# Reshaping a nanobody against a DUF2283 protein

The target is a DUF2283 domain-containing protein from the DPANN group of archaea, and the sequence here may be just one domain of it. The site spans several β-strands and their neighboring loops, mixing charged, polar and hydrophobic side chains.

Target: MASSVLSSKSDNFLYDGRADTLYISRKKSGEKVAGSIEIANILIDITSEGRIVGIEINEVSEFLKNLNIDTNILNGIETASFSVFPKRNGVLYFFIEIKNPELHRKIPLPVITPENFNRQSSA

Starting nanobody: QVQLVESGGGLVRTGGSLRLSCAASGSTFSLGNVKWYRQAPGLQREWIATIAESGRAKYASSVEGRFTGSRENEETVYLYLNNLEPEDTAVYYCEVLDLTTIKRYWGQGTQVTVSS

Computed backbone of the complex, before any changes:
């Protein structure tokens, strides 16, 4: 409820067990998604301002299994967030972080994009 | 409250085509990710497609290649059902996920019946 929302390190998130899809979003009211990067089972949403605001991981149970991560982490998620890091080779790397009462993992995504992508999109 | 309305269902013969639509009404609500589900009598709802806010689409293997989703505008999404088979007979539902609030909305469903 309020405490989970007030965990300032968490993005908005939803695990849809029917579709086996994890959504993590920091999209603000009034923003519009203008483009997406789709690689395999992962979609990354980008606004017209060039802001990365959402990540959708389809078939997330299989994704986690392929990384030898206990899929029970998807049960009762307390917080979820994503992070974008520049690397010295001029690209951006993406991570998600998921925590439930028993498990806490920071999980790299197999998505790499040129660092200048965001600056060119927002410009 | 946001209201979703599915439409475009009907009776078609095997091999036929239909276009379903999902439309939202409400104050300034724009559709976020739109998911399509179907439910045949006596079965659980089955996810079949996701049309993202950006317009990109992904499909369940059972319908891939036959169903195509598209975003008409901020308030309307279509699902084109082609090469329909009797096994596609179901009530089709759209679900909208508001990415800002992570809140789900469901429609009332539209019946698709595929005859032999």
């Amino acid at each position: 409820m309020a405490s989970s929302v007030l965990s300032s390190k968490s993005d908005n998130f939803l695990y849809d067990g029917r579709a086996d899809t994890l959504y993590i979003s920091r999209k603000k009211s009034g923003e519009k998604v203008a483009g997406s990067i789709e690689i395999a089972n992962i979609l990354i949403d980008i606004t017209s301002e060039g802001r990365i605001v959402g990540i959708e991981i389809n078939e997330v149970s299989e994704f986690l299994k392929n990384l030898n991560i206990d899929t029970n982490i998807l049960n009762g998620i307390e917080t979820a967030s994503f992070s974008v890091f520049p690397k010295r080779n001029g690209v951006l790397y993406f991570f998600i972080e998921i925590k439930n009462p028993e498990l806490h993992r920071k999980i790299p995504l197999p998505v790499i994009t040129p660092e200048n992508f965001n600056r060119q999109s927002s410009a | 409250q946001v209201q979703l309305v599915e439409s475009g269902g009907g009776l078609v013969r095997t091999g036929g085509s239909l276009r379903l639509s999902c439309a939202a009404s409400g104050s300034t609500f724009s559709l976020g990710n739109v998911k399509w589900y179907r439910q045949a009598p006596g079965l659980q709802r089955e996810w079949i497609a996701t049309i993202a806010e950006s317009g990109r689409a992904k499909y369940a293997s059972s319908v891939e290649g036959r169903f195509t989703g598209s975003r008409e505008n901020e308030e309307t999404v279509y699902l084109y059902l082609n090469n329909l088979e009797p096994e596609d007979t179901a009530v089709y539902y759209c679900e909208v996920l508001d990415l800002t609030t992570i809140k789900r909305y469901w429609g009332q469903g539209t019946q698709v019946t595929v005859s032999s």

All structures and binding changes here are a computational model's predictions, not observations. Each mutant is built on and compared with the template, the best design so far. Numbering runs sequentially along each chain, not by an antibody scheme. Names like Y23 always mean target residues, while nanobody residues go by position.

## CDR3 and the strand around L14

The first mutant makes three CDR3 swaps: T to S at position 100, I to F at 102 and R to M at 104. It is expected to hurt. In the template, the threonine lies against S29, the isoleucine against N12, F13 and L14, and the arginine pairs with D16. Methionine cannot keep that salt bridge, but the mutant has no reliable pose, so the cause stays open.

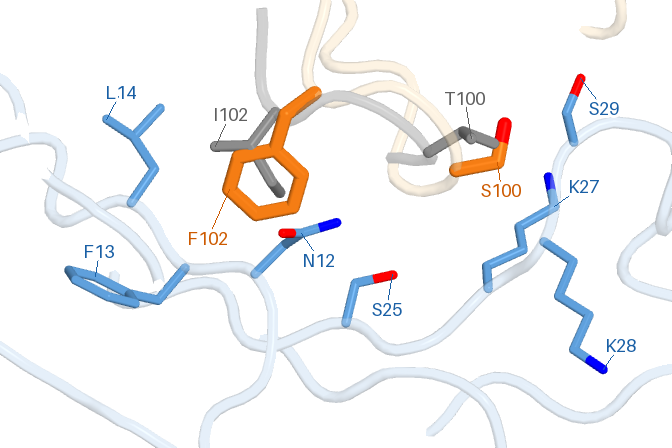
Swaps I to F at 102 and T to S at 100 near target N12, F13, L14 and S29, with old side chains gray, new ones orange and target residues blue. Each close-up shows one of several predicted models, with close polar atoms joined by dashes; the text counts only contacts that most of the models share.

Next come L to F at position 99, T to N at 100 and R to L at 104, a set predicted to destabilize the complex. The original leucine at 99 rests on K27 and hydrogen bonds to S25 through the backbone. A ring may crowd that spot, though the docking is too uncertain to tell.

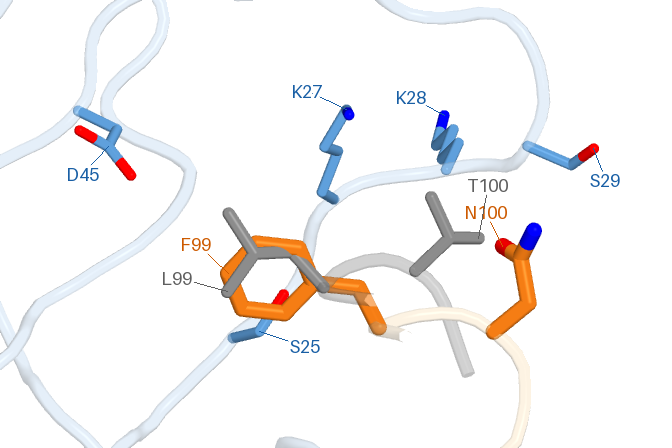
Swaps L to F at 99 and T to N at 100, near target S25, K27 and S29.

Combining T to P at position 50, in CDR2, with L to Y at 99 and I to L at 102 is expected to hurt. The threonine only grazes E56, but proline could disturb the nanobody's own backbone. No dependable pose emerges to test that idea.

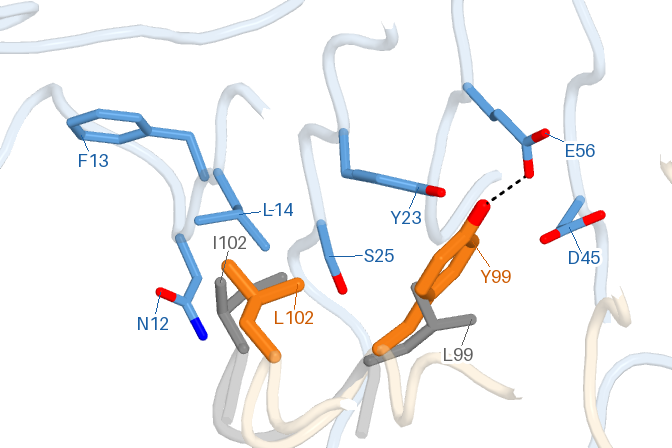
Swaps L to Y at 99 and I to L at 102, near target F13, L14, Y23 and S25.

## CDR2 and the surface around L43

A single CDR2 swap, R to F at position 56, is predicted to stabilize the complex greatly. Arginine leans on L43 without forming a salt bridge, while phenylalanine packs against S36 and E38 as well as L43. A flat, nonpolar ring probably covers this patch better than a flexible charged chain. Elsewhere, the asparagine at 33 gains a hydrogen bond to D45. This mutant becomes the template.

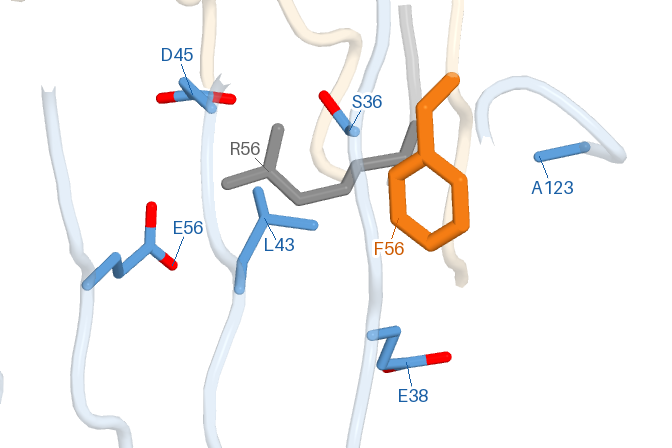
The swap R to F at 56, beside target S36, E38 and L43.

The following mutant carries N to D at position 33, in CDR1, with L to D at 99 and R to Y at 104. It is expected to hurt badly and has no trustworthy pose. Positions 33 and 99 both touch D45 in the template, so aspartates there plausibly meet repulsion. Tyrosine also cannot keep the salt bridge to D16.

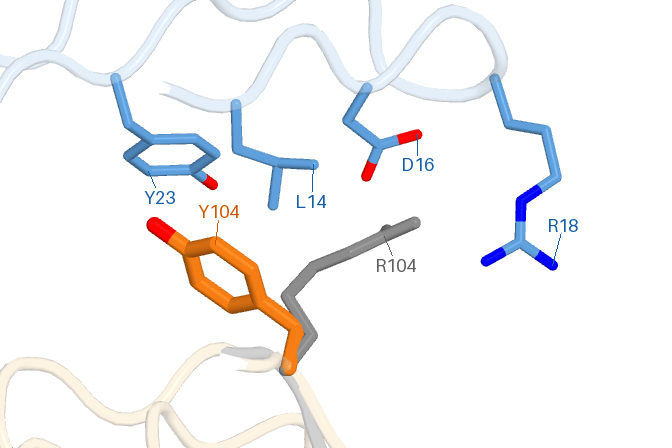
The swap R to Y at 104, overlaid on the template's pose near target L14, D16 and R18.

With E to Q at position 53 and K to I at 58, both in CDR2, plus I to H at 102, the complex is predicted to be strongly destabilized. The template's glutamate touches V33, its lysine pairs with E38, and its isoleucine nestles against F13, L14 and Y23. Removing a charge pair and adding polarity at a greasy spot could both cost, but the pose is unresolved.

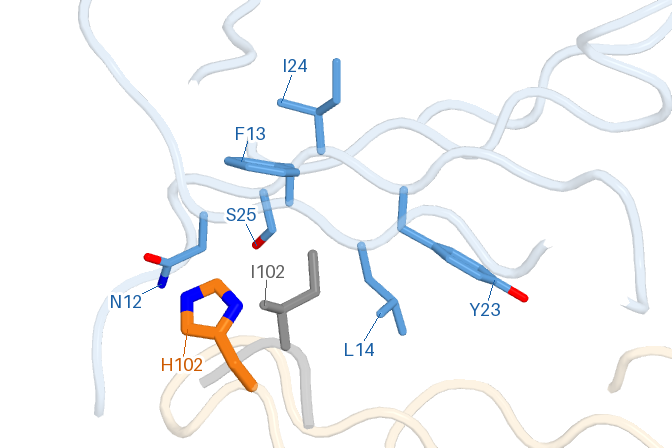
The swap I to H at 102, overlaid on the template's pose near target F13, L14 and Y23.

Swapping K to R at position 58, L to V at 97 in CDR3, and L to S at 99 is expected to hurt. Arginine rests on N58 instead of pairing with E38, valine touches L14 instead of Y23, and serine keeps the backbone bond to S25 while hydrogen bonding to K27. The lysine at 35 trades Y23 for D16, and position 33 loses D45. With so much rearranged, no one swap takes the blame.

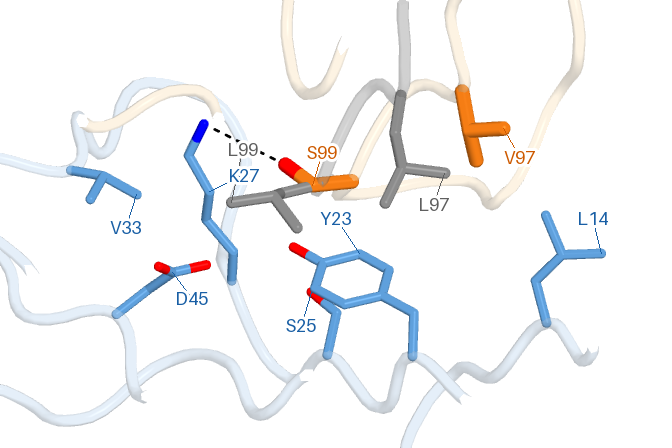
Swaps L to S at 99 and L to V at 97, near target L14, Y23, S25 and K27.

A mutant with S to V at position 54, in CDR2, K to Y at 58 and T to D at 100 is predicted to destabilize the complex severely. The template's serine hydrogen bonds to S36, its lysine pairs with E38, and its threonine bonds to N12 and K27. Valine lacks the hydroxyl and tyrosine the charge, which may matter, although no convincing pose is found.

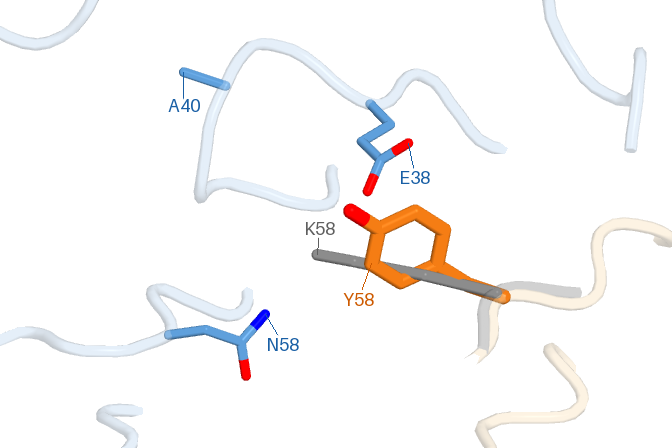
The swap K to Y at 58, overlaid on the template's pose near target E38 and N58.

## Around Y23, D45 and E56

Now take N to R at position 33, L to S at 99 and I to L at 102. Together they are expected to help. Where asparagine hydrogen bonded to D45, arginine forms salt bridges with D45 and E56 and lies against Y23. Serine keeps the backbone bond to S25, leucine keeps isoleucine's contacts, and positions 35 and 37 engage D16. Matching a positive charge to the acidic patch is a likely contributor, though it is not tested alone. All three swaps carry forward.

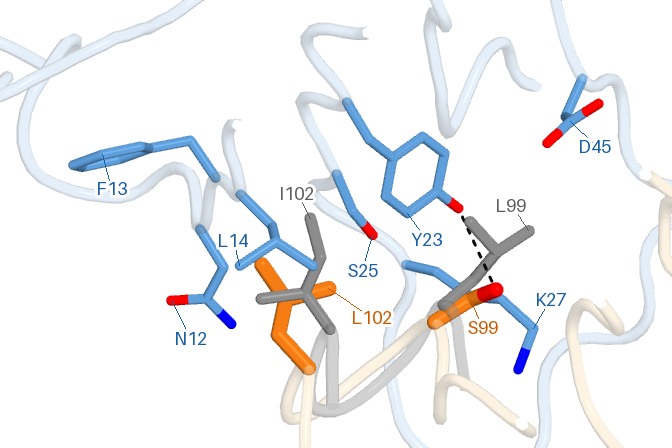
Swaps I to L at 102 and L to S at 99, near target F13, L14, Y23 and S25.

Changing L to V at position 97, L to P at 102 and R to N at 104 is expected to make little difference. Valine keeps Y23 but leaves L14, and proline touches the same residues as leucine. Asparagine stays on L14 and hydrogen bonds to D16, which positions 35 and 37 release. Gains and losses may cancel, and the template stays.

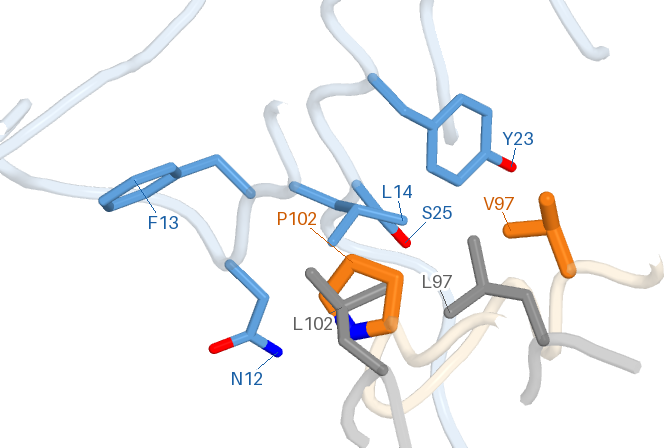
Swaps L to P at 102 and L to V at 97, near target F13, L14 and Y23.

The trio of R to K at position 33, L to S at 97 and S to T at 99 is predicted to destabilize the complex sharply. Lysine pairs with E56 but misses D45, and serine hardly reaches L14, where leucine covered L14 and Y23. Threonine adds a hydrogen bond to K27, but position 100 loses its own. Thinner packing and poorer charge pairing may share the cost.

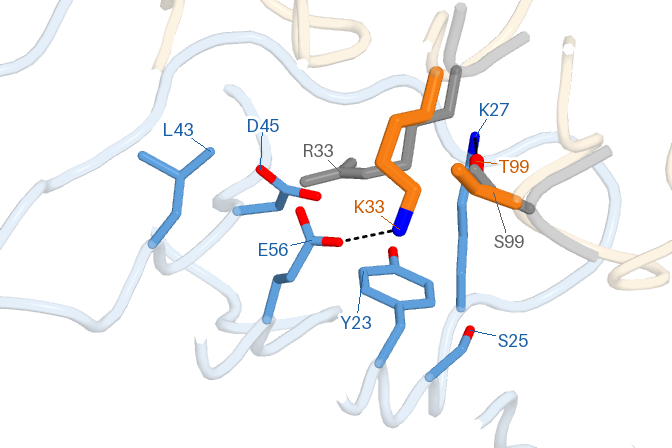
Swaps R to K at 33 and S to T at 99, near target Y23, K27, D45 and E56.

Another mutant brings K to N at position 58, S to G at 99 and L to Y at 102, and is expected to hurt a great deal. The nanobody shifts on the target. Asparagine touches E38 without a salt bridge, glycine loses Y23 and S25, and tyrosine sits on K27, away from leucine's patch around F13. The ring may be too large for that patch.

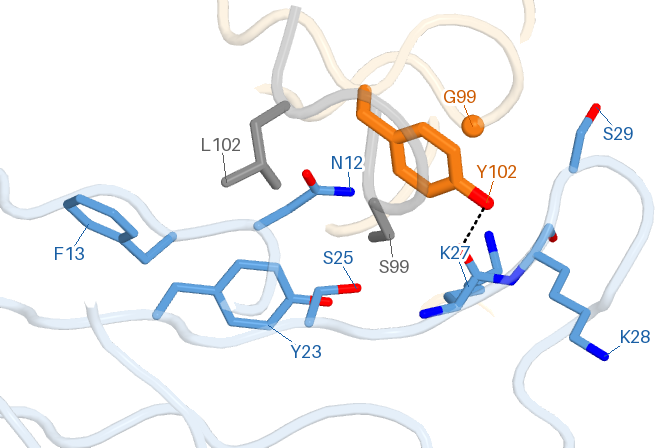
Swaps L to Y at 102 and S to G at 99, near target F13, Y23, S25 and K27.

Strong destabilization is predicted for R to S at position 33, K to E at 58 and L to R at 102. No credible pose results, but chemistry suggests reasons. Serine cannot bridge D45 and E56, glutamate would face the like-charged E38, and arginine brings charge to a largely nonpolar patch.

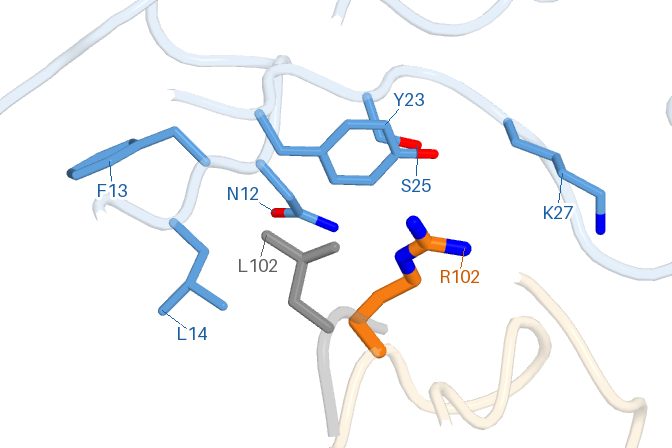
The swap L to R at 102, overlaid on the template's pose near target F13, L14 and Y23.

## CDR1, CDR3 and the loop bearing K27 and K32

Two CDR1 swaps, F to I at position 29 and L to D at 31, join L to V at 97. This mutant is expected to help. Position 29 has no lasting target contact before or after, and valine keeps L14 while leaving Y23. Position 31, previously unengaged, now pairs with K32, which the framework glutamate at 74 gives up. The new pair may be better placed, but its effect is not isolated. This becomes the template.

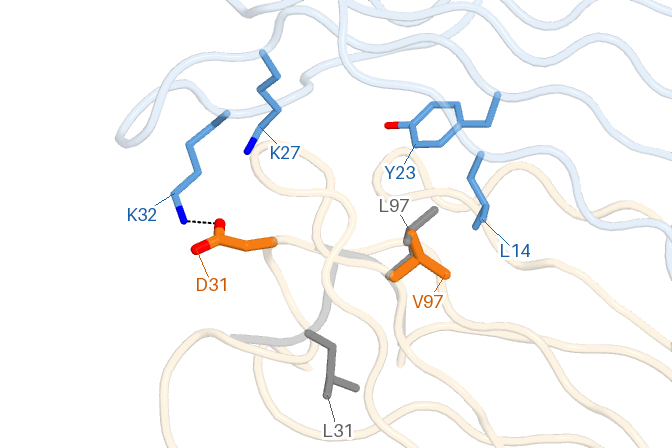
Swaps L to V at 97 and L to D at 31, near target L14, Y23 and K32.

On its own, S to R at position 99 is predicted to destabilize the complex greatly. Arginine keeps the backbone bond to S25, touches V33 and even pairs with D45, but drops serine's contacts with Y23 and K27. Position 33 also leaves Y23, and position 35 switches from D16 to E56. The new salt bridge apparently cannot pay for unsettling its neighbors.

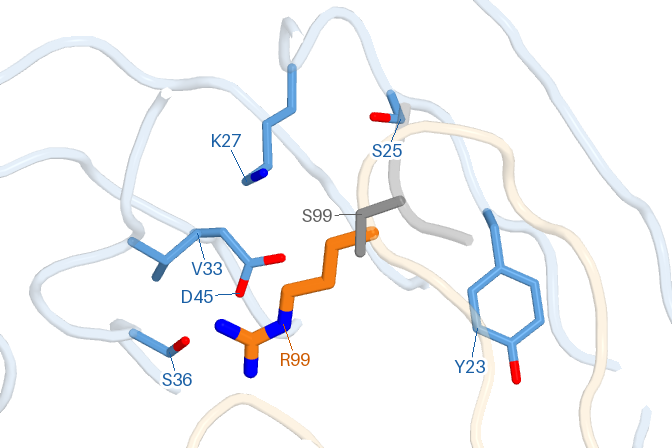
The swap S to R at 99, near target Y23, S25, V33 and D45.

Swapping D to V at position 31, R to T at 33 and T to K at 101, in CDR3, is expected to hurt heavily. The pose moves, and positions 31 and 33 lose steady contact, along with their salt bridges to K32, D45 and E56. Position 101, which only brushed N12, now reaches Y23 and D45, seemingly too little compensation.

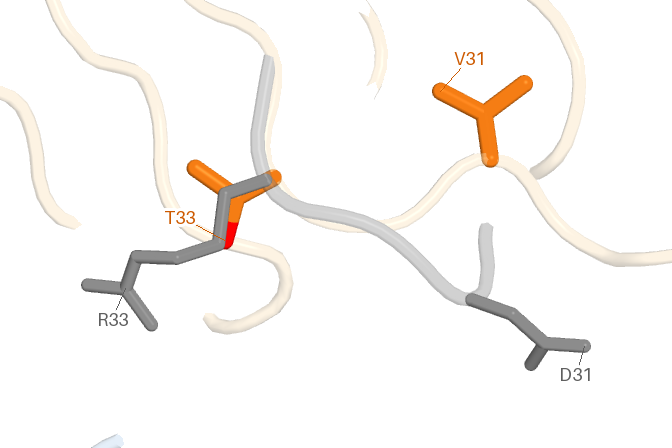
Swaps R to T at 33 and D to V at 31, with the template overlaid on the new pose and no target residue close enough to draw.

With R to I at position 33, V to Y at 97 and S to K at 99, the prediction is major destabilization, and the pose is uncertain. Isoleucine cannot pair with D45 or E56. The other swaps may crowd the spots where valine meets L14 and serine meets Y23.

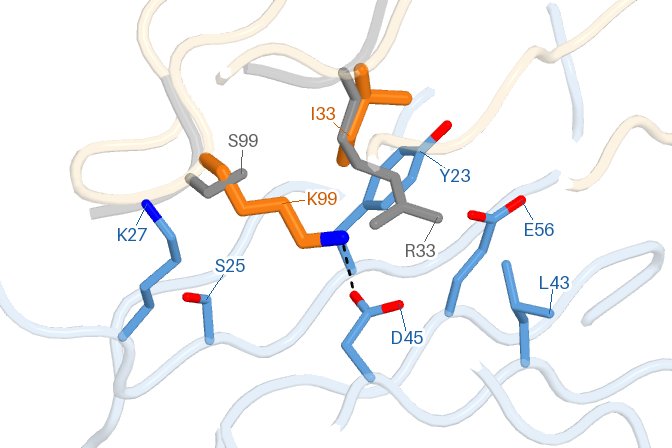
Swaps S to K at 99 and R to I at 33, near target Y23, S25, D45 and E56.

The combination of D to T at position 31, V to W at 97 and S to K at 99 is expected to hurt substantially. Threonine lacks the charge that pairs with K32, and tryptophan and lysine add bulk near L14 and Y23. Without a reliable pose, these remain only possible causes.

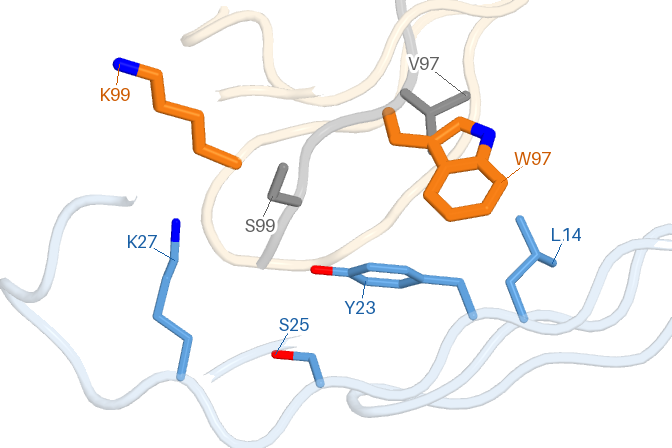
Swaps S to K at 99 and V to W at 97, near target L14, Y23, S25 and K27.

## The whole interface

The best design carries I at position 29, D at 31, R at 33, F at 56, V at 97, S at 99 and L at 102. It is predicted to bind far better than the starting nanobody, with a confidently modelled interface.

Final nanobody: QVQLVESGGGLVRTGGSLRLSCAASGSTISDGRVKWYRQAPGLQREWIATIAESGFAKYASSVEGRFTGSRENEETVYLYLNNLEPEDTAVYYCEVVDSTTLKRYWGQGTQVTVSS

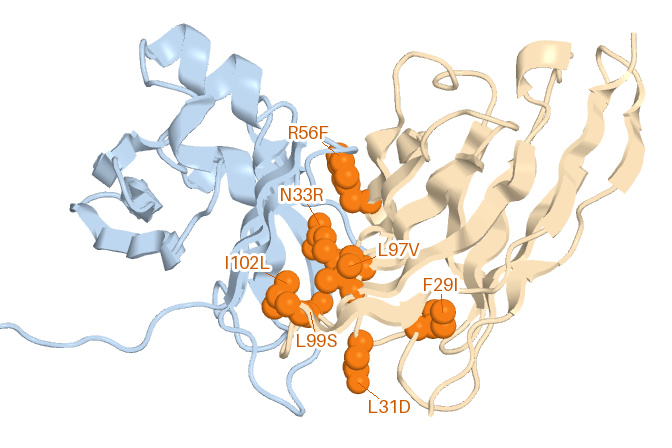
The final complex, with the target pale blue, the nanobody pale orange and side chains that differ from the start as orange spheres.

What does this target want? The predictions most clearly favor phenylalanine at position 56, covering E38 and L43. On the evidence of combined swaps, they also favor arginine at 33 between D45 and E56, aspartate at 31 facing K32, and compact nonpolar side chains at 97 and 102, against L14 and F13. Serine suits position 99, beside Y23 and S25. The favored design also retains lysine at 35 and tyrosine at 37 for D16, serine at 54 for S36, lysine at 58, and threonine at 100 for N12 and K27.

The predictions argue against arginine at 99 and, less directly, against other bulky or charged side chains at 99 and 102, rings at 97, and acids facing D45 or E38. They favor charge pairs that fit without displacing neighboring contacts.